The target is a bacterial phosphoribosyltransferase domain-containing protein: MCRACWQQIESFSDSEALIGGDWPEMAYGPYQGLLRQLLGQTKYHGRAPLAHSMGFYLGEWFRHFNRPIQAIVPIPLHAERLNERGYNQAEALARGLSEALNSPVRPILIRKKLTPALHALSLEERRLALNNCFDTVSERQVQKLSGKTLLLVDDIFTTGATLAEAKKTLPTESGLSLTLARTLKQDS

The starting design is a 64-residue minibinder: MLRFEDYKDSVPPADWKYFIQLLNELQSLDPSDEDGQEIILGYFKYIFKDIPEVYEALKRRLAQ

The predicted pose of the binder on its target:
Amino acid sequence: MCRACWQQIESFSDSEALIGGDWPEMAYGPYQGLLRQLLGQTKYHGRAPLAHSMGFYLGEWFRHFNRPIQAIVPIPLHAERLNERGYNQAEALARGLSEALNSPVRPILIRKKLTPALHALSLEERRLALNNCFDTVSERQVQKLSGKTLLLVDDIFTTGATLAEAKKTLPTESGLSLTLARTLKQDS
Amino acid sequence: MLRFEDYKDSVPPADWKYFIQLLNELQSLDPSDEDGQEIILGYFKYIFKDIPEVYEALKRRLAQ
């Protein structure tokens, strides 16, 4: 993806990009227009180079905020979805970010397999079934990240439920979340 | 040297592409990147937790 193409993407102002709090959330732009189209393309097999390029430009943008981070943690894709797509978009984004930020990628998260039949559950029961939906793949690697400032990465912020669950699994209170896009009808 | 075909009968079909991706990532790592290697081995251990003989065989071959 060329720089001129990236520059055509509608982006948030600095004040719109950041949602503060104990674990801030940042997004490059609204989930619409060219950004929505590009994110749709990253869901096809063989599009890892596109996702990597977008991660690099996202990293250049993120650097302007002068927020030091020590490791980049991508949100894991569910195994079934990974089999369909052949790669994890959040991981490809994270590797592009790593190149721009000179920070290591530590993909320590994995999605647990869920066994309950979700169609038979109430909305509240579905929320409870998604509780603790992440695990880690190495106790020693998690311990090496203890107390470090982490950048939790995904492609799209909707309700924030996925990022909130992933954050609970991380060994630190220091960090923030970064996405390419945020949906506009979701204010938390 | 790890060949994807050696594991075809041990890996459930639904996990096959994921298994291939993890092997490719491991083989692409810098040999000195011990942290990266350990993370990928953790993925194998987690995925194959119900068939630990596959994980242990894989781990032994990677030590060679």

The binder's second helix lies against the target's Leu82 and Asn83, with binder Glu25 near target Glu91. On its third helix, Asp35 and Glu38 meet the target's Arg106, Arg140, Gln141 and Lys144, while Ile39, Tyr43 and Tyr46 cover the stretch around target Pro107 and Ile110. Throughout, residues numbered above 64 belong to the target and the rest to the binder.

All structures and binding changes here are computed predictions, not observations. Each variant is compared with the parent sequence, the best design up to that point.

What happens with tryptophan in place of Lys17, arginine in place of Tyr18 and serine in place of Asp35? Predicted binding is weaker. The model cannot place this variant reliably. Serine cannot keep Asp35's salt bridges to Arg106 and Lys144, though disturbing the contacts at Leu82 and Asn83 may also matter.

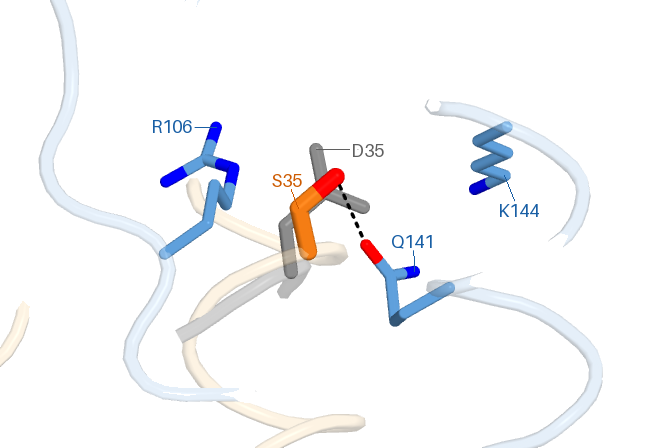
Serine in place of Asp35 near Arg106, Gln141 and Lys144, with old side chains gray, new ones orange and target residues blue. The close-ups each come from a single predicted structure, whose polar contacts are dashed; the text follows the consensus of the predictions, so the two can differ.

How does the binder fare with glutamine in place of Glu38 and threonine in place of Ile39? It comes out far behind in the prediction, with no dependable pose. Glutamine lacks the charge that pairs with Arg140, and threonine offers less nonpolar surface to Pro107 and Ile108. Either could be responsible.

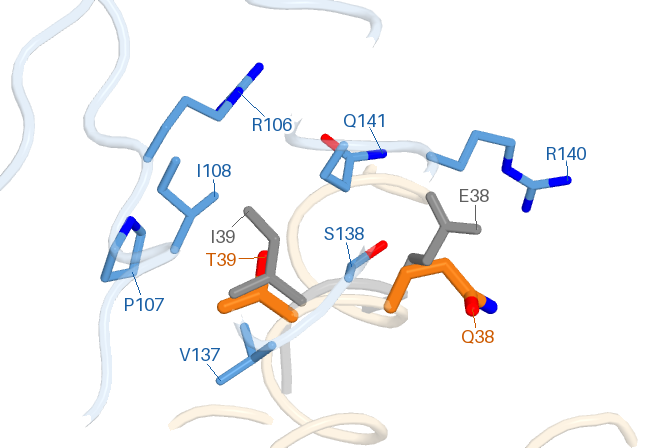
Gln38 and Thr39, overlaid on the earlier pose, near Pro107, Ile108, Arg140 and Gln141.

What about lysine in place of Asp35, valine in place of Glu38 and glutamine in place of Tyr46? The combination is computed to be highly unfavorable, and its placement is uncertain. It removes acids that pair with a basic patch, adds a positive charge that could repel it, and gives up the ring on Ile110.

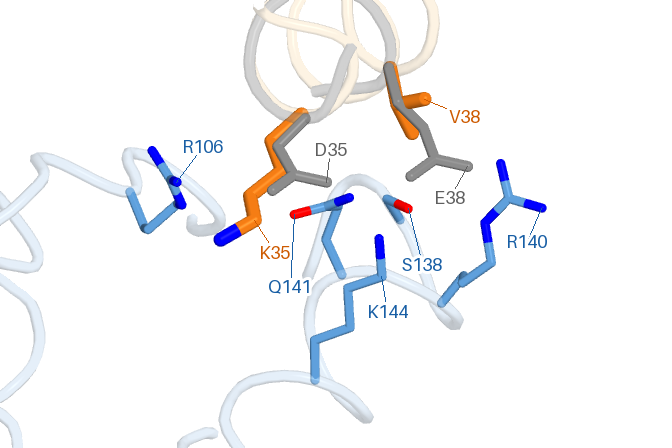
Lys35 and Val38, overlaid on the earlier pose, near Arg106, Arg140 and Lys144.

And glutamate in place of Asp15, aspartate in place of Glu25 and threonine in place of Glu38? Predicted binding is much weaker, without a settled pose. The first two mutations preserve charge, so suspicion falls on losing Glu38's bonds to Arg140 and Gln141, though that change is not isolated.

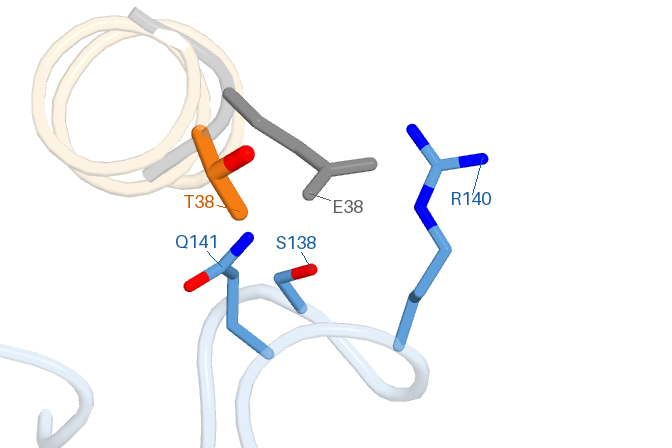
Thr38, overlaid on the earlier pose, near Ser138, Arg140 and Gln141.

What does serine in place of Glu25 do? The modelled interface improves. Serine makes no lasting contact, so the benefit probably comes from removing a negative charge beside the target's Glu91. Elsewhere, Ile47 settles against Ile110 and Lys17 loses its backbone hydrogen bond to Asn83. This variant becomes the parent sequence.

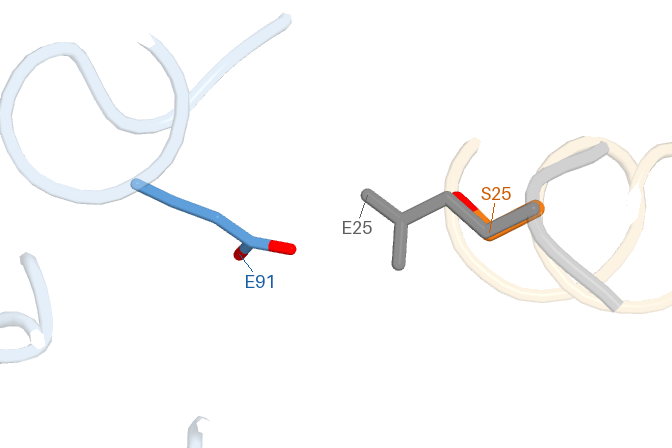
Serine in place of Glu25, beside Glu91.

What follows from leucine in place of Lys17 and isoleucine in place of Gln21? Predicted binding is essentially unchanged. Leucine rests on Asn83 as lysine does, while isoleucine trades a hydrogen bond to Gly86's backbone for packing on Leu82, apparently an even exchange. Neither is kept.

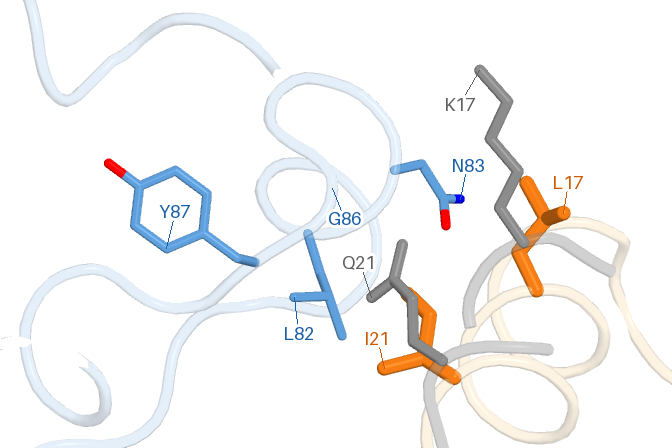
Leu17 and Ile21 near Leu82, Asn83 and Gly86.

How about serine in place of Ala14, isoleucine in place of Tyr18 and alanine in place of Glu38? The variant is predicted to bind more weakly, and its position is unresolved. Alanine cannot pair with Arg140, but the changes facing Leu82 and Asn83 may share the blame.

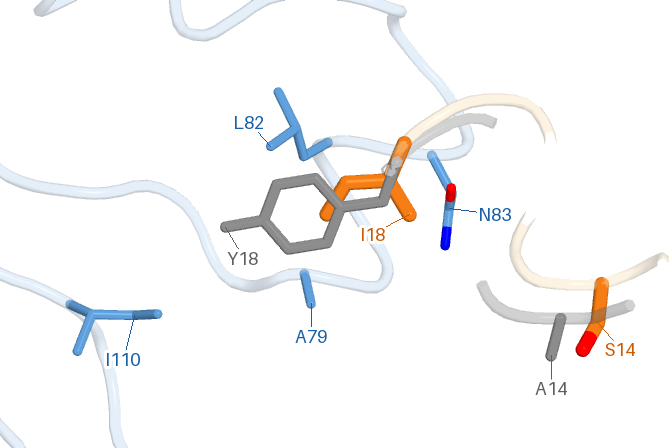
Ser14 and Ile18 near Ala79, Leu82 and Asn83.

What is the effect of methionine in place of Ile39? This lone mutation is computed to be strongly unfavorable, leaving no reliable pose. Isoleucine nestles among Arg106, Pro107, Ile108 and Gln141. Methionine is also nonpolar, but longer and unbranched, which suggests that shape matters here.

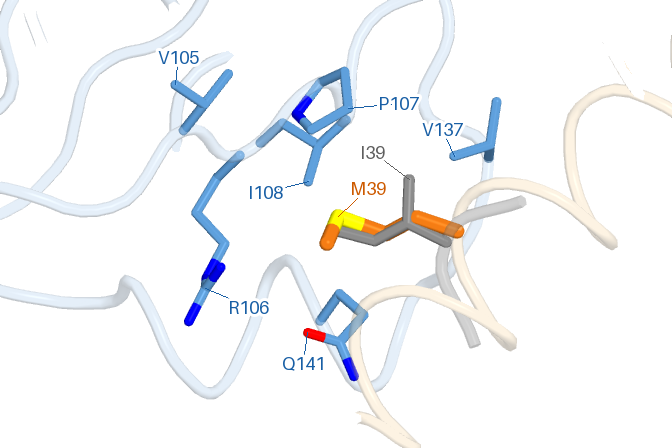
Methionine in place of Ile39, near Arg106, Pro107, Ile108 and Gln141.

What comes of alanine in place of Gln21 and histidine in place of both Tyr43 and Tyr46? The variant comes out ahead in the prediction. The smaller rings keep part of the tyrosines' work: His43 hydrogen-bonds to Pro107's backbone and touches Val137, and His46 lies on Ile110. Bonds to Gly86, Leu109 and Asp135 disappear, Tyr18 gains one to Glu91, and Asp33 takes over Asp35's salt bridge to Arg106. No single mutation can be credited, and all three carry forward.

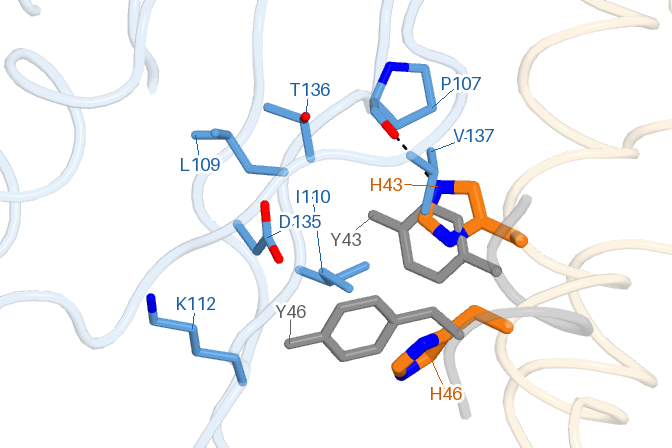
His43 and His46 near Pro107, Leu109, Ile110 and Val137.

Next, what about threonine in place of Lys17, glycine in place of Glu38 and aspartate in place of His46? The modelled interface deteriorates sharply, with no trustworthy pose. Lys17's hydrogen bonds to Asn83, Glu38's salt bridge and the ring on Ile110 are all at stake, and glycine may also loosen the helix.

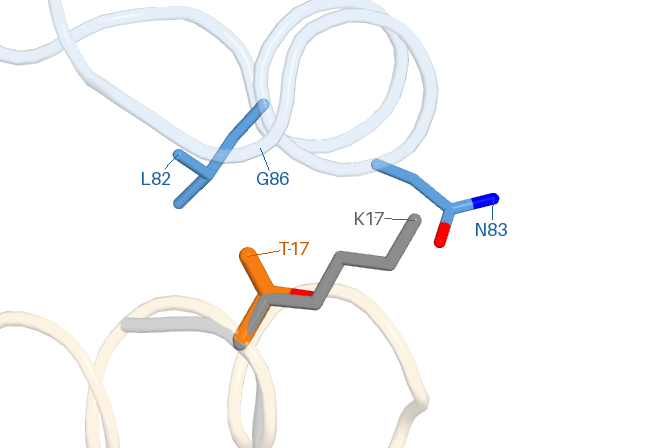
Thr17, overlaid on the earlier pose, near Leu82, Asn83 and Gly86.

What results from threonine in place of Asp35 and isoleucine in place of His43? Predicted binding is far weaker, and the binder's placement is unclear. Threonine has no charge for Lys144, and isoleucine's side chain cannot hydrogen-bond to Pro107's backbone. Both losses are plausible causes.

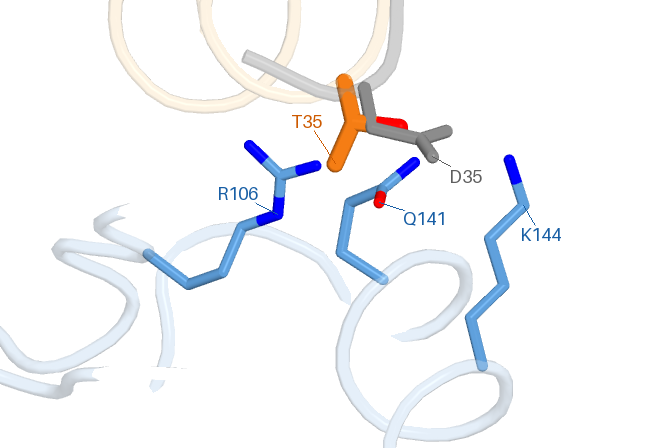
Threonine in place of Asp35, near Arg106, Gln141 and Lys144.

And methionine in place of both Glu38 and Ile39? The pair falls far behind in the prediction, again without a firm pose. Met39 alone has a similar effect, so this says little about the added cost of losing the salt bridge to Arg140.

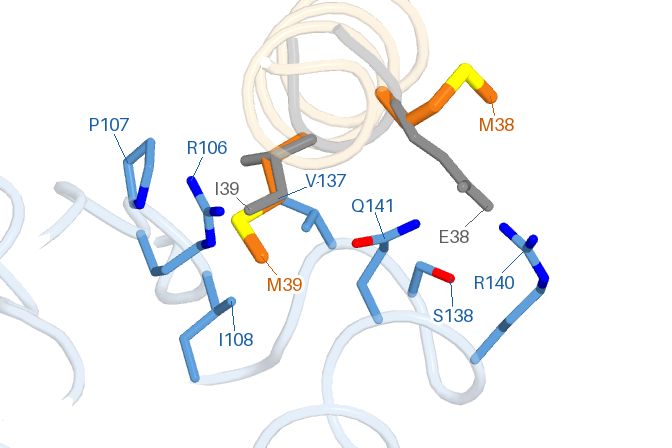
Met38 and Met39 near Pro107, Ile108, Arg140 and Gln141.

How do leucine in place of Tyr18, asparagine in place of Ser25 and serine in place of Gly36 perform? The prediction is about level with the parent sequence, which stays. Leucine only grazes Leu82 and lacks tyrosine's bond to Glu91, while the other two remain peripheral. The Arg106 salt bridge returns from Asp33 to Asp35.

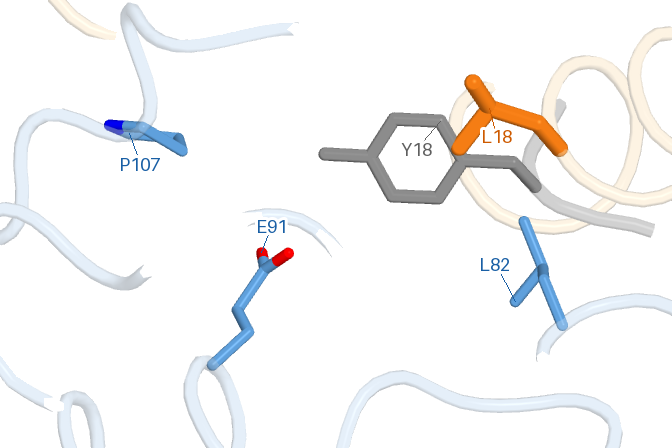
Leucine in place of Tyr18, near Leu82, Glu91 and Pro107.

What happens with valine in place of Ala14, asparagine in place of Ser25 and asparagine in place of His43? The variant is predicted to bind much more weakly. Asn43 keeps histidine's contacts, and Asn25 gains a hydrogen bond to Glu91. Position 14 swaps packing on Ala79 and Asn83 for a backbone bond to Asn83, while Tyr18 loses its bond to Glu91 and Lys17 its bond to Asn83's backbone. These changes hardly explain so large a drop.

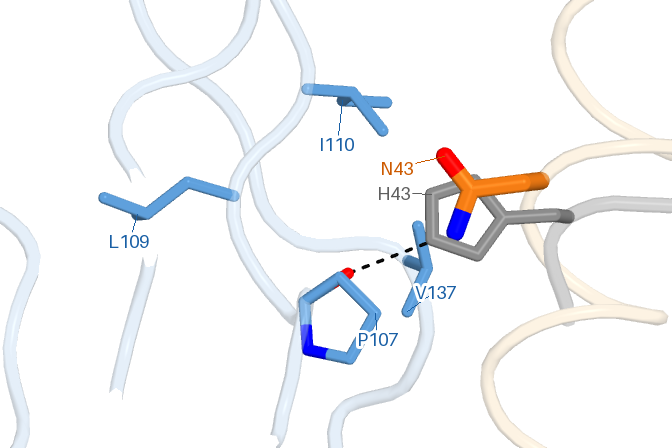
Asparagine in place of His43, near Pro107, Ile110 and Val137.

What about lysine in place of Arg3, isoleucine in place of Ser10 and lysine in place of Ala57? Together they are computed to be favorable. None holds a steady target contact before or after, so the effect is presumably indirect. The backbones of Ala14 and Lys17 gain bonds to Asn83, and that of Glu38 to Ser138, while contacts with Ala79 and Glu91 lapse. All three join the parent sequence.

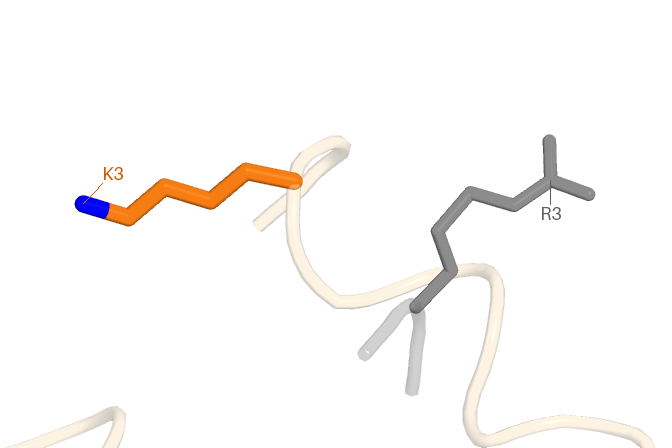
Lysine in place of Arg3, with the old binder overlaid on the new pose and no target residue close enough to draw.

How does alanine in place of Ser25 compare? Predicted binding is weaker, so serine stays. Both merely brush Glu91, and contacts reshuffle around Asn83 and Ser138. A hydroxyl may suit this polar spot, but the contacts give no clear explanation.

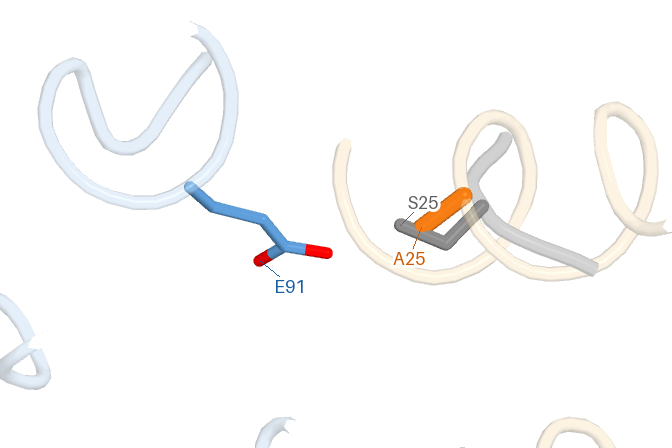
Alanine in place of Ser25, beside Glu91.

What do leucine in place of Tyr18 and alanine in place of Leu41 bring? The modelled interface improves, and both are kept. The binder shifts: where tyrosine rests on Leu82, leucine packs against Ala79, Leu82 and Asn83, and Ala21 and Leu22 also reach Leu82. Ala14 and Lys17 lose backbone bonds to Asn83, Leu18 gains one, and Asp33 releases Arg106. Position 41 has no steady target contact, yet the earlier Leu18 variant shows no gain, so leucine's fit may depend on Ala41 or other differences between the variants.

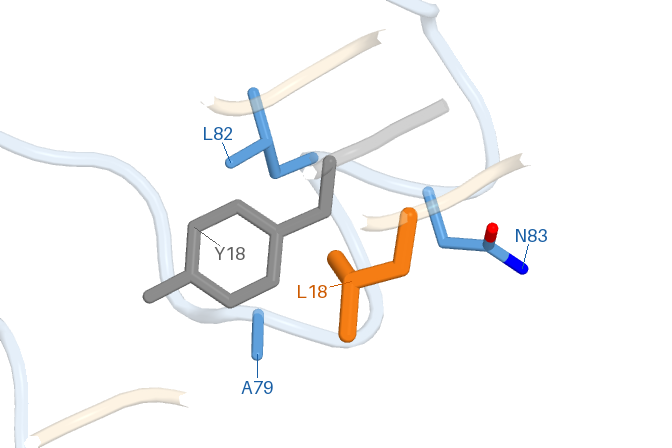
Leucine in place of Tyr18 near Ala79, Leu82 and Asn83, with the old binder overlaid on the new pose.

This last variant is the best overall, far ahead of the start in the prediction and with a confidently modelled interface: MLKFEDYKDIVPPADWKLFIALLNSLQSLDPSDEDGQEIIAGHFKHIFKDIPEVYEKLKRRLAQ

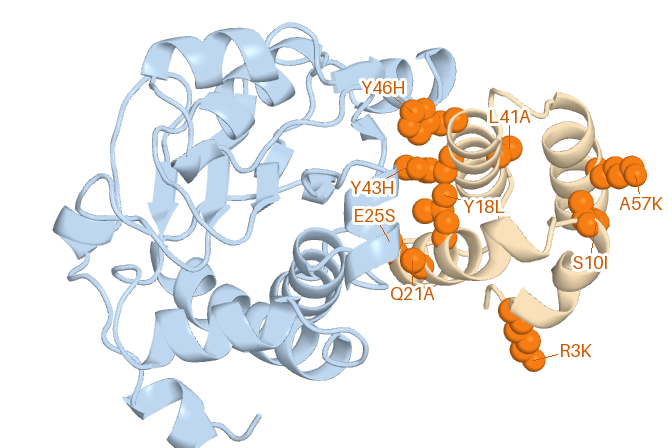
The final complex, with the target pale blue, the binder pale orange and side chains that differ from the start as orange spheres.

For this target, the predictions favor acidic residues at binder positions 35 and 38, facing the target's Arg140, Gln141 and Lys144. Every variant replacing either falls behind, though always alongside other mutations. They favor isoleucine at 39 against Pro107 and Ile108, where even methionine is costly. Position 43 suits a ring that can hydrogen-bond to Pro107's backbone, and 46 a ring lying on Ile110, with histidine serving at both.

On the second helix, the favored arrangement has nonpolar Leu18, Ala21 and Leu22 around the target's Leu82. Serine is preferred at 25, where it finally bonds to Asn88's backbone, while the binder's Ser28 bonds to Glu91. The predictions argue against an acid beside Glu91, stripping the acids that face the basic patch, and reshaping Ile39.